Fitting a minibinder to a helical face of a mobilization protein

How does a small protein cover a surface that mixes oily side chains with charged ones? Burying hydrocarbon is generally favorable, but a charge stripped of water needs a partner. This site, on a mobilization protein from Chroococcidiopsis, poses both problems: leucines, isoleucines and methionines share its helices with arginines and glutamates. All structures and outcomes here come from computation, and none from measurement.

Target: MKIEKQKKNNRVTVRFNDRDYTEVKKKAKKSNTTVAEYIERSALRRELPTPPTINQVLVYQNLGKARELTFTIRNTCKLYGDRTVPTTEIMSLLEAMENHIQAAGMEAYGLGKIRTNIETATKNKEEVA

Starting binder, 85 residues: MKSTTRKKLEKLLREVEENYDDDDDSEAYKEVIKFIKKVLKKDLTISELILEMVDLIQERFINDYDISTDVVKILIEVVKIIFDN

Modelled complex:
């Protein structure tokens, strides 16, 4: 238990079936946290009640653009049916998709690395909601 | 498939398998190896190949937020090899 935890004056009871509880225990162990701590952190992150950080926004935007490009590529292939697909257009779309995935990776890597360094030094200061 | 195209894909597969480490590498590398083997084994149309590749990329790297650009580059190289004949 952390000495500097904020007062936890509120208690909520949640129930899981046996299969779901087993999975939650696995995820908590993988994260090196207690089950209670894992649930608390997951609930605080899943619905972003506050705006995400700028790096998180850039990750989501780039993945969203990459996802839009997957639909464009699929639609292009379907439009041509049995005909030869337009090679230059398909390659351009694939490269744009790769660039967006790469941009998302650069933002996620930077965010993760910064958070890890700060957590080592001071704990709990890097996480921006 | 042309013999030169097959040889290029076989070379790419060997390079991926040689650099792949079962203990350290993500499941994404296993999916890439499986995809290249499928391309070599089956007579996929170009559209089928692109659709399967895009589905793999979307499932592994976009929807799951598993952001590994090295794997995506390998998959796109497969398409480059096919388009160059």

The binder meets the site mainly through helices 3 and 4. Each design makes changes to the current lead, initially this starting binder, and is compared with it.

1. What follows from L51Y and Y65H? Leu51, in helix 3, rests on target Arg74 and Cys77, and the loop residue Tyr65 on target Tyr60 and Leu63. Result: The design scores below the current lead. Tyr51 keeps only Arg74 and His65 only Leu63, so thinner packing at either position may be responsible.

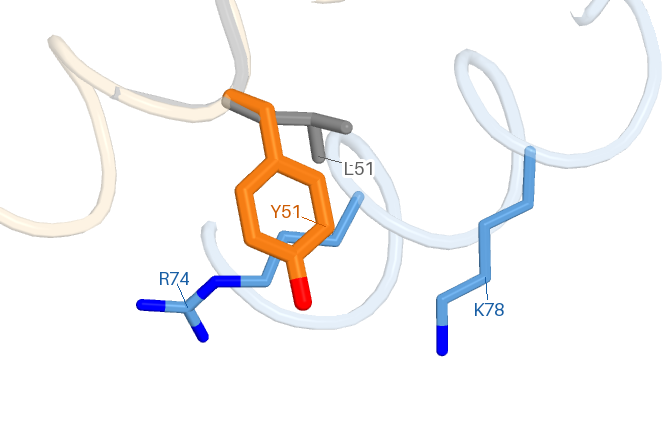
L51Y near target Arg74 and Lys78, with the old binder overlaid on the new pose; old side chains are gray, new ones orange and target residues blue. Here and below, any dashes link polar atoms that lie close in one sampled model; some don't hold up in repeat predictions, and the text doesn't count them.

2. How do Q58L and K80Q fare? Gln58, in helix 3, hydrogen-bonds to target Thr70 and Arg74, while Lys80, in helix 4, lies against target Met91. Result: This design scores far below the current lead. Gln80 still reaches Met91, but Leu58, now against target Arg67, has no polar group to offer. The missing hydrogen bonds are the likelier cost.

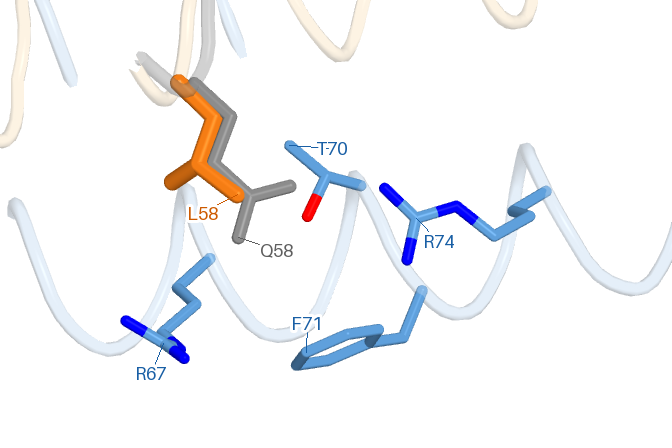
Q58L with target Arg67, Thr70, Phe71 and Arg74.

3. What about I62K with I76V? Ile62, in helix 3, touches target Leu63, Ala66, Arg67 and Ile101; Ile76, in helix 4, touches target Leu94 and Glu98. Result: The pair scores level with the current lead and is not kept. Val76 retains both partners, whereas Lys62 has no lasting contact. New packing elsewhere, including binder Phe61 on target Leu63, may compensate.

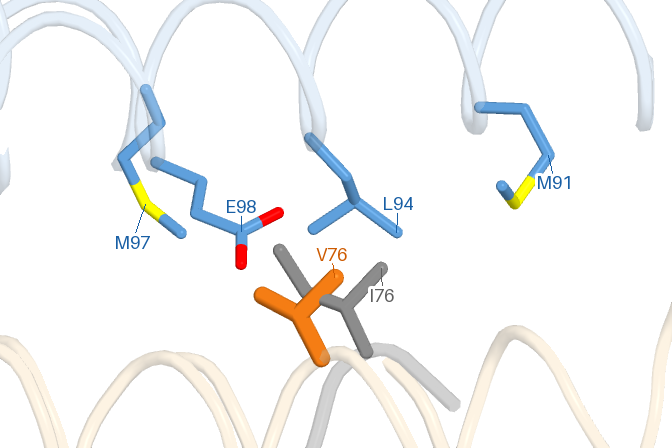
I76V with target Met91, Leu94, Met97 and Glu98.

4. Do K42G and F61I matter? Lys42 sits in a loop without steady target contact, and Phe61, in helix 3, grazes target Leu63. Result: The design scores above the current lead and replaces it, so both changes carry forward. Gly42 makes no contact, Ile61 just brushes target Ile101, and two contacts elsewhere disappear. The contacts do not explain the gain.

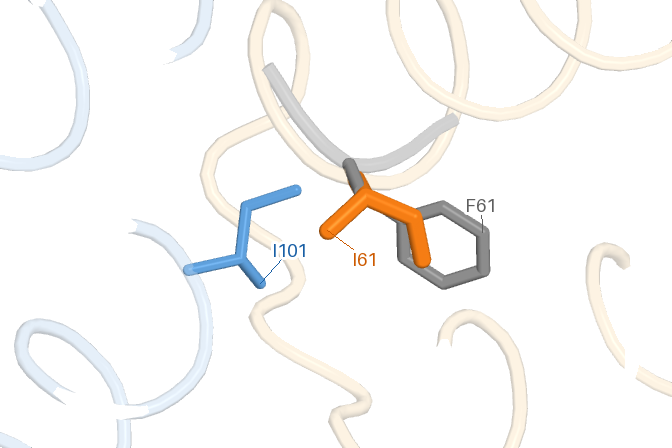
F61I beside target Ile101, with the old binder overlaid on the new pose.

5. What comes of Q58W, Y65M and D66P? Gln58 bonds to target Thr70 and Arg74, Tyr65 leans on target Tyr60 and Leu63, and Asp66 is an unengaged loop residue. Result: Together they score far below the current lead. The binder shifts, with Trp58 on target Arg67, Met65 on Leu63 and Pro66 on Leu111. Lost hydrogen bonds and a stiffer loop are both plausible causes.

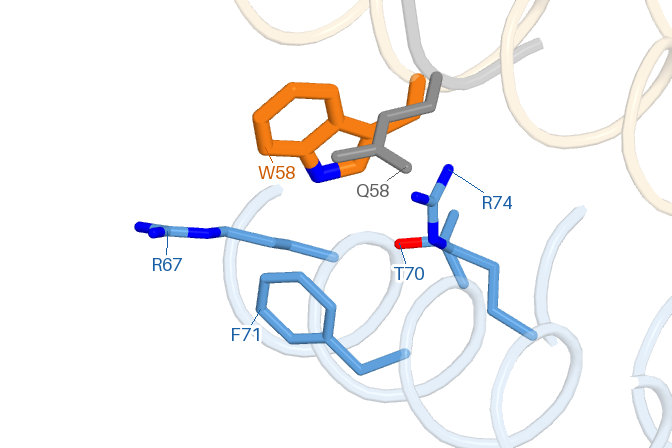
Q58W with target Arg67, Thr70, Phe71 and Arg74.

6. Where do D66E, S68I and F83Y take us? Loop residues Asp66 and Ser68 have no steady partners; Phe83, in helix 4, nestles against target Thr87, Ile90 and Met91. Result: This design scores below the current lead. In a shifted pose, Glu66 bonds to target Tyr109, Ile68 meets Ile101, and Tyr83 bonds to the Val85 backbone. Tyr83 leaves Ile90 and Met91, however, so the new bonds may not repay the lost hydrophobic packing.

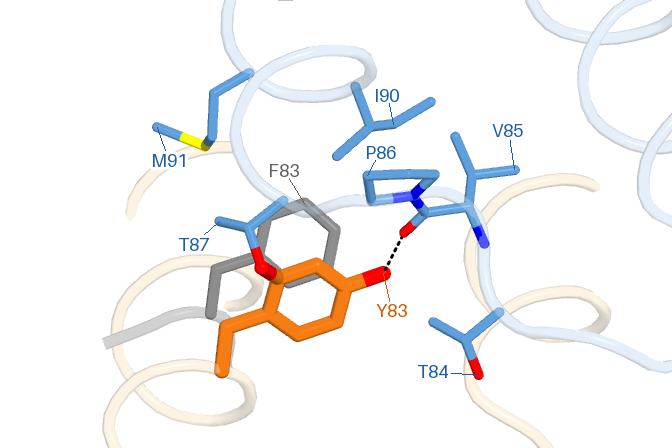
F83Y with target Thr84 through Thr87, Ile90 and Met91.

7. What happens with Q58S, Y65D and T69S? Gln58 bonds to target Thr70 and Arg74, Tyr65 covers target Tyr60 and Leu63, and Thr69, in helix 4, meets target Ile101 and Gln102. Result: The trio scores far below the current lead. Both serines only skim the target, and Asp65 loses contact. Serine can hydrogen-bond, but at position 58 it seems too short.

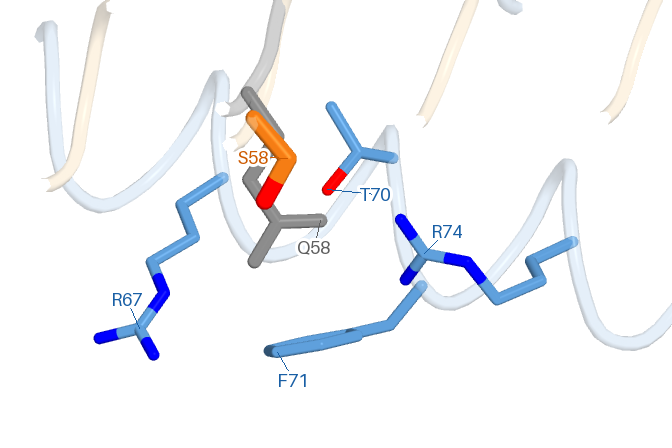
Q58S with target Arg67, Thr70, Phe71 and Arg74.

8. What do D23E and I57L do? Asp23 is a loop residue with no steady partner, and Ile57, in helix 3, presses on target Met97. Result: The design scores far below the current lead. Leu57 still meets Met97 and Glu23 stays unengaged, so the contacts offer no explanation. Side-chain branching may matter at 57, but neither change is tested alone.

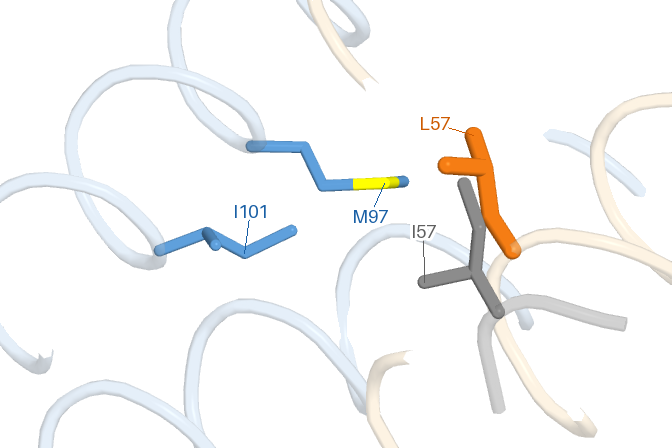
I57L with target Met97 and Ile101.

9. How do N19K and Q58D compare? Asn19, in helix 1, has no steady partner, and Gln58 bonds to target Thr70 and Arg74. Result: They score below the current lead. Lys19 stays unengaged, while Asp58 keeps the Thr70 bond and forms salt bridges with target Arg67 and Arg74. Those polar links may explain why the drop is milder than with other replacements at 58; packing lost by binder Ile62 and Tyr65 may explain why it remains.

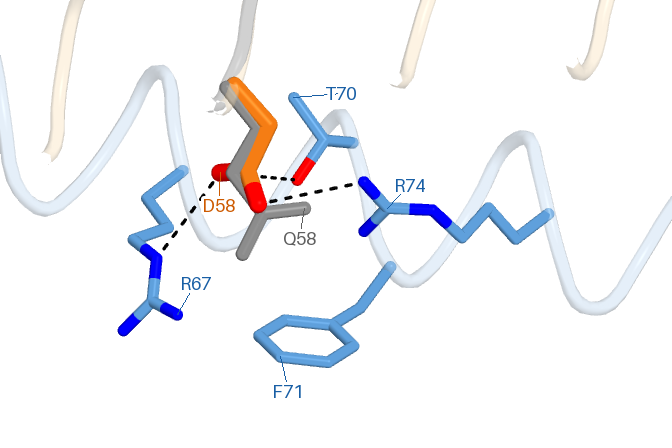
Q58D with target Arg67, Thr70, Phe71 and Arg74.

10. What of I61F, I67L and V72A? Ile61 grazes target Ile101. The loop residue Ile67 touches target Leu63 and Ala104 and makes a backbone hydrogen bond to Tyr109. Val72, in helix 4, meets target Glu98 and Ile101. Result: The design scores about even with the current lead, which stays. Leu67 disengages and Ala72 hardly reaches Ile101, but Phe61 settles on Leu63 and Ile101, perhaps offsetting those losses.

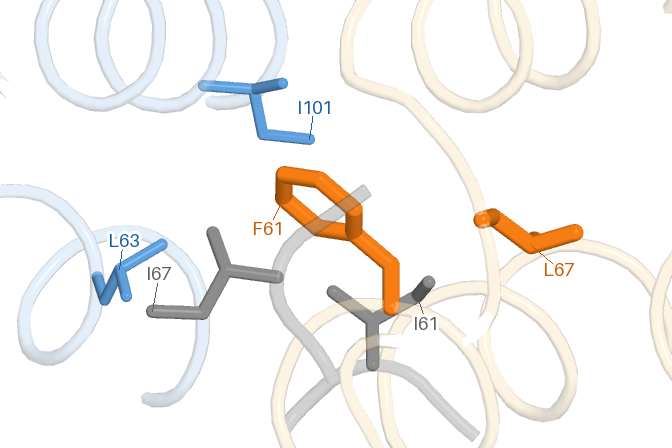
I67L and I61F near target Leu63 and Ile101, with the old binder overlaid on the new pose.

11. How does the binder respond to D21Y, M53R and I76N? Asp21 is an unengaged loop residue. Met53, in helix 3, and Ile76 both touch target Leu94, and Ile76 also meets Glu98. Result: It scores far below the current lead, and no reliable binding arrangement is predicted. Charged and polar groups probably suit the oily surface around Leu94 poorly, though the blame cannot be divided.

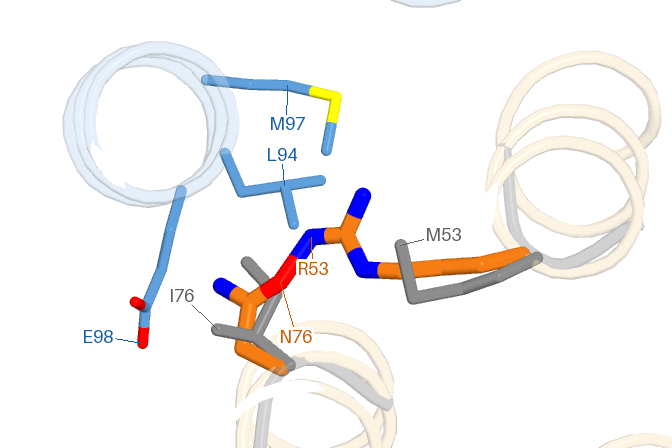
I76N and M53R near target Leu94, Met97 and Glu98, with the variant overlaid on the earlier pose.

12. And M53E with I67M? Met53 rests on target Leu94, while Ile67 engages target Leu63, Ala104 and Tyr109. Result: This pair scores far below the current lead. Glu53 scarcely reaches Leu94, and Met67 has no steady partner. Since design 10 tolerates losing the contacts at 67, suspicion falls on the charge at 53.

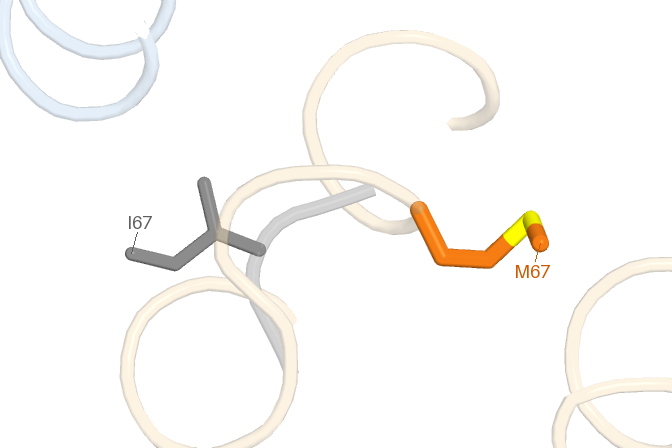
I67M, with no target residue close enough to be drawn.

13. What is the effect of Y65V and D66P? Tyr65 lies on target Tyr60 and Leu63, and Asp66 has no steady partner. Result: The design scores far below the current lead. Neither new residue holds the target, and the binder shifts, pulling its Ile62 off target Ala66, Arg67 and Ile101. As in design 5, proline may constrain the loop awkwardly.

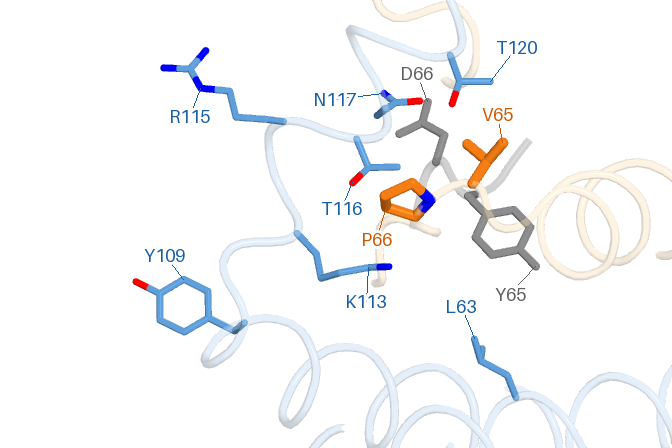
Y65V and D66P with target residues including Leu63, Tyr109 and Lys113.

14. How do I50H, D66E and T69L turn out? Ile50, in helix 3, touches target Cys77 and Ile90, Asp66 is unengaged, and Thr69 meets target Ile101 and Gln102. Result: They score far below the current lead, and the pose moves. His50 keeps both partners, Glu66 finds none, and Leu69 adds target Glu98. Touching need not mean suiting: a polar ring may sit poorly against Cys77 and Ile90.

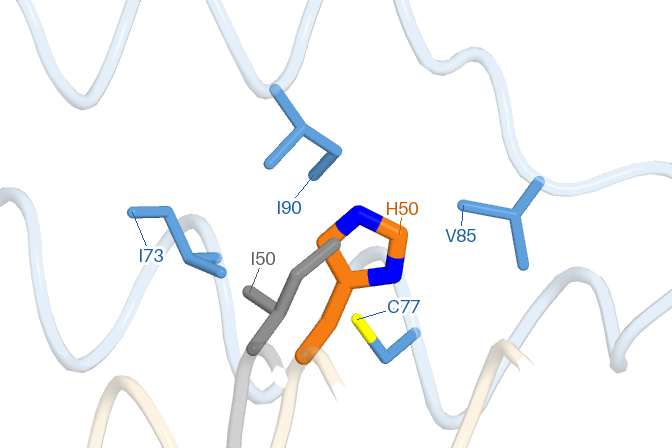
I50H with target Ile73, Cys77, Val85 and Ile90.

15. What do we expect of M53Q, K73E and I76V? Met53 touches target Leu94, Lys73 in helix 4 brushes target Glu98, and Ile76 meets both. Result: The combination scores far below the current lead. Gln53 only skims Leu94 and Val76 leaves it. Glu73 bonds to target Gln102 but sits near Glu98, a like charge. Uncovering Leu94 is a likely cost, perhaps compounded by repulsion.

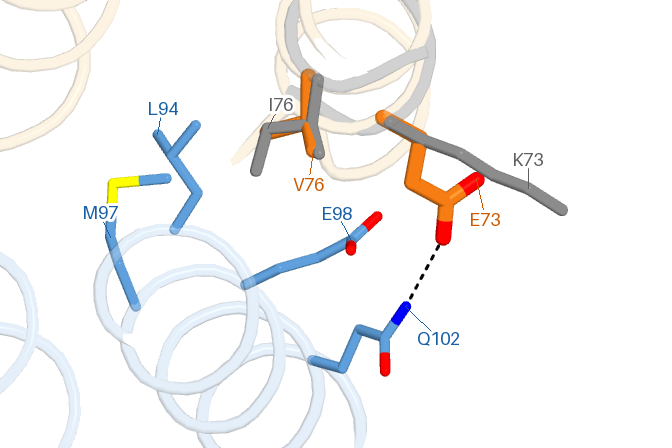
I76V and K73E near target Leu94, Met97, Glu98 and Gln102, with the old binder overlaid on the new pose.

16. What follows V54E, D55N and S68I? In helix 3, Val54 fits against target Thr70, Ile73 and Arg74, and Asp55 forms a salt bridge with Arg74. Ser68 has no steady partner. Result: The design scores far below the current lead, with no dependable pose predicted. Burying an acid at 54 while removing the charge at 55 probably undermines the fit around Arg74.

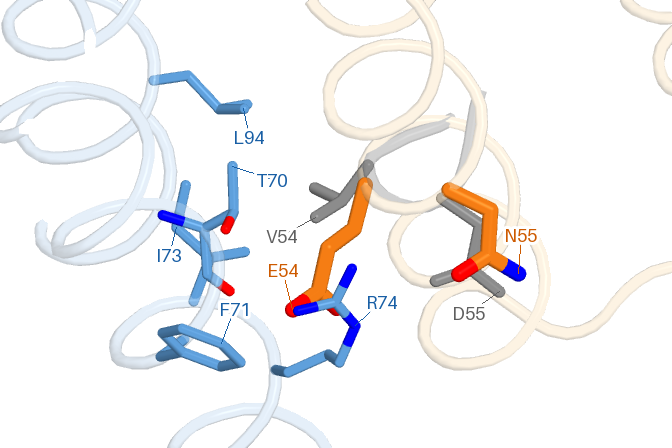
V54E and D55N near target Thr70, Ile73 and Arg74, with the variant overlaid on the earlier pose.

17. How do I62E, K73L and F83L perform? Ile62 touches target Ala66, Arg67 and Ile101, Lys73 brushes target Glu98, and Phe83 meets target Thr87, Ile90 and Met91. Result: This design scores above the current lead and takes over with all three changes. In a shifted pose, Glu62 forms a salt bridge with Arg67, Leu73 lies across Glu98, Ile101 and Gln102, and Leu83 retains Thr87 and Ile90. The charge pair and added packing may both help, though neither is isolated.

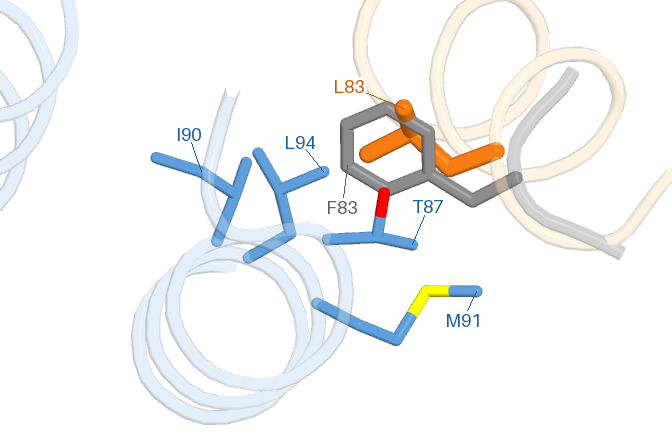
F83L near target Thr87, Ile90, Met91 and Leu94, with the old binder overlaid on the new pose.

18. What about V16A, N63D and Y65V? Val16 in helix 1 and Asn63 in helix 3 have no steady partners, and Tyr65 now only grazes target Val59 and Leu63. Result: The design scores on a par with the current lead and is not kept. The pose shifts, Ala16 and Asp63 stay unengaged, and Val65 brushes target Tyr60. Position 65 apparently contributes little in this lead.

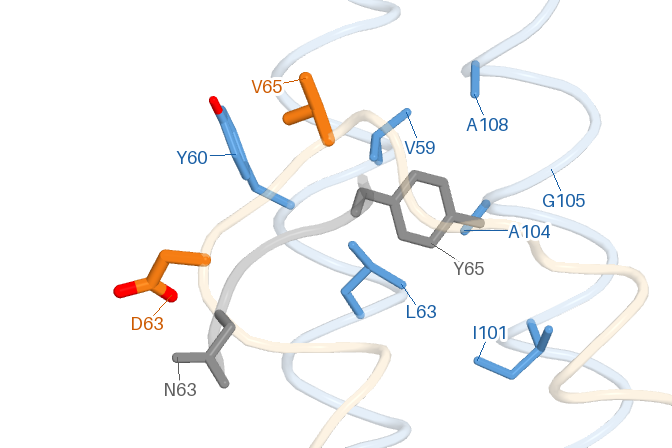
Y65V and N63D with target residues including Val59, Tyr60 and Leu63.

The best overall is design 17, carrying K42G, F61I, I62E, K73L and F83L. It scores far above the starting binder, and its interface is predicted with confidence.

Final binder: MKSTTRKKLEKLLREVEENYDDDDDSEAYKEVIKFIKKVLKGDLTISELILEMVDLIQERIENDYDISTDVVLILIEVVKIILDN

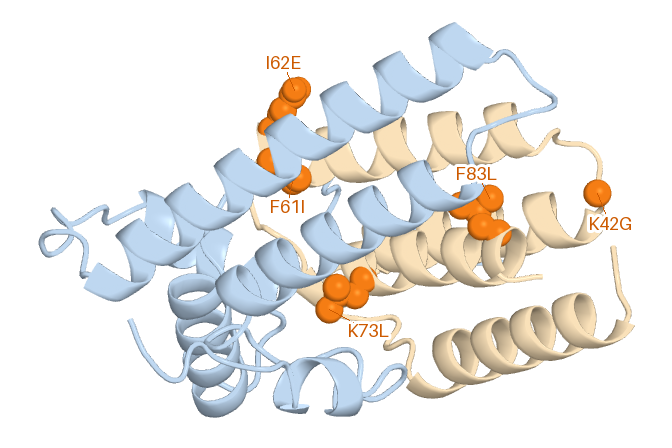
The final complex, with the target pale blue, the binder pale orange and side chains that differ from the start as orange spheres.

So what does this target want? With changes always made in groups, the lessons are inferences. The predictions favor a hydrophobic strip on the binder: Ile50 and Leu51 on target Cys77, Val54 on target Ile73, Met53 and Ile76 on target Leu94, and Ile57 on target Met97. Leucines at binder positions 73 and 83 extend it to target Ile101 and Ile90.

Beside that strip, they favor polar partners for the target's arginines: Asp55 for Arg74, Glu62 for Arg67, and Gln58 reaching both Thr70 and Arg74. They disfavor polar or charged replacements at binder positions 50, 53 and 54, hydrophobic or very short side chains at 58, and proline at 66.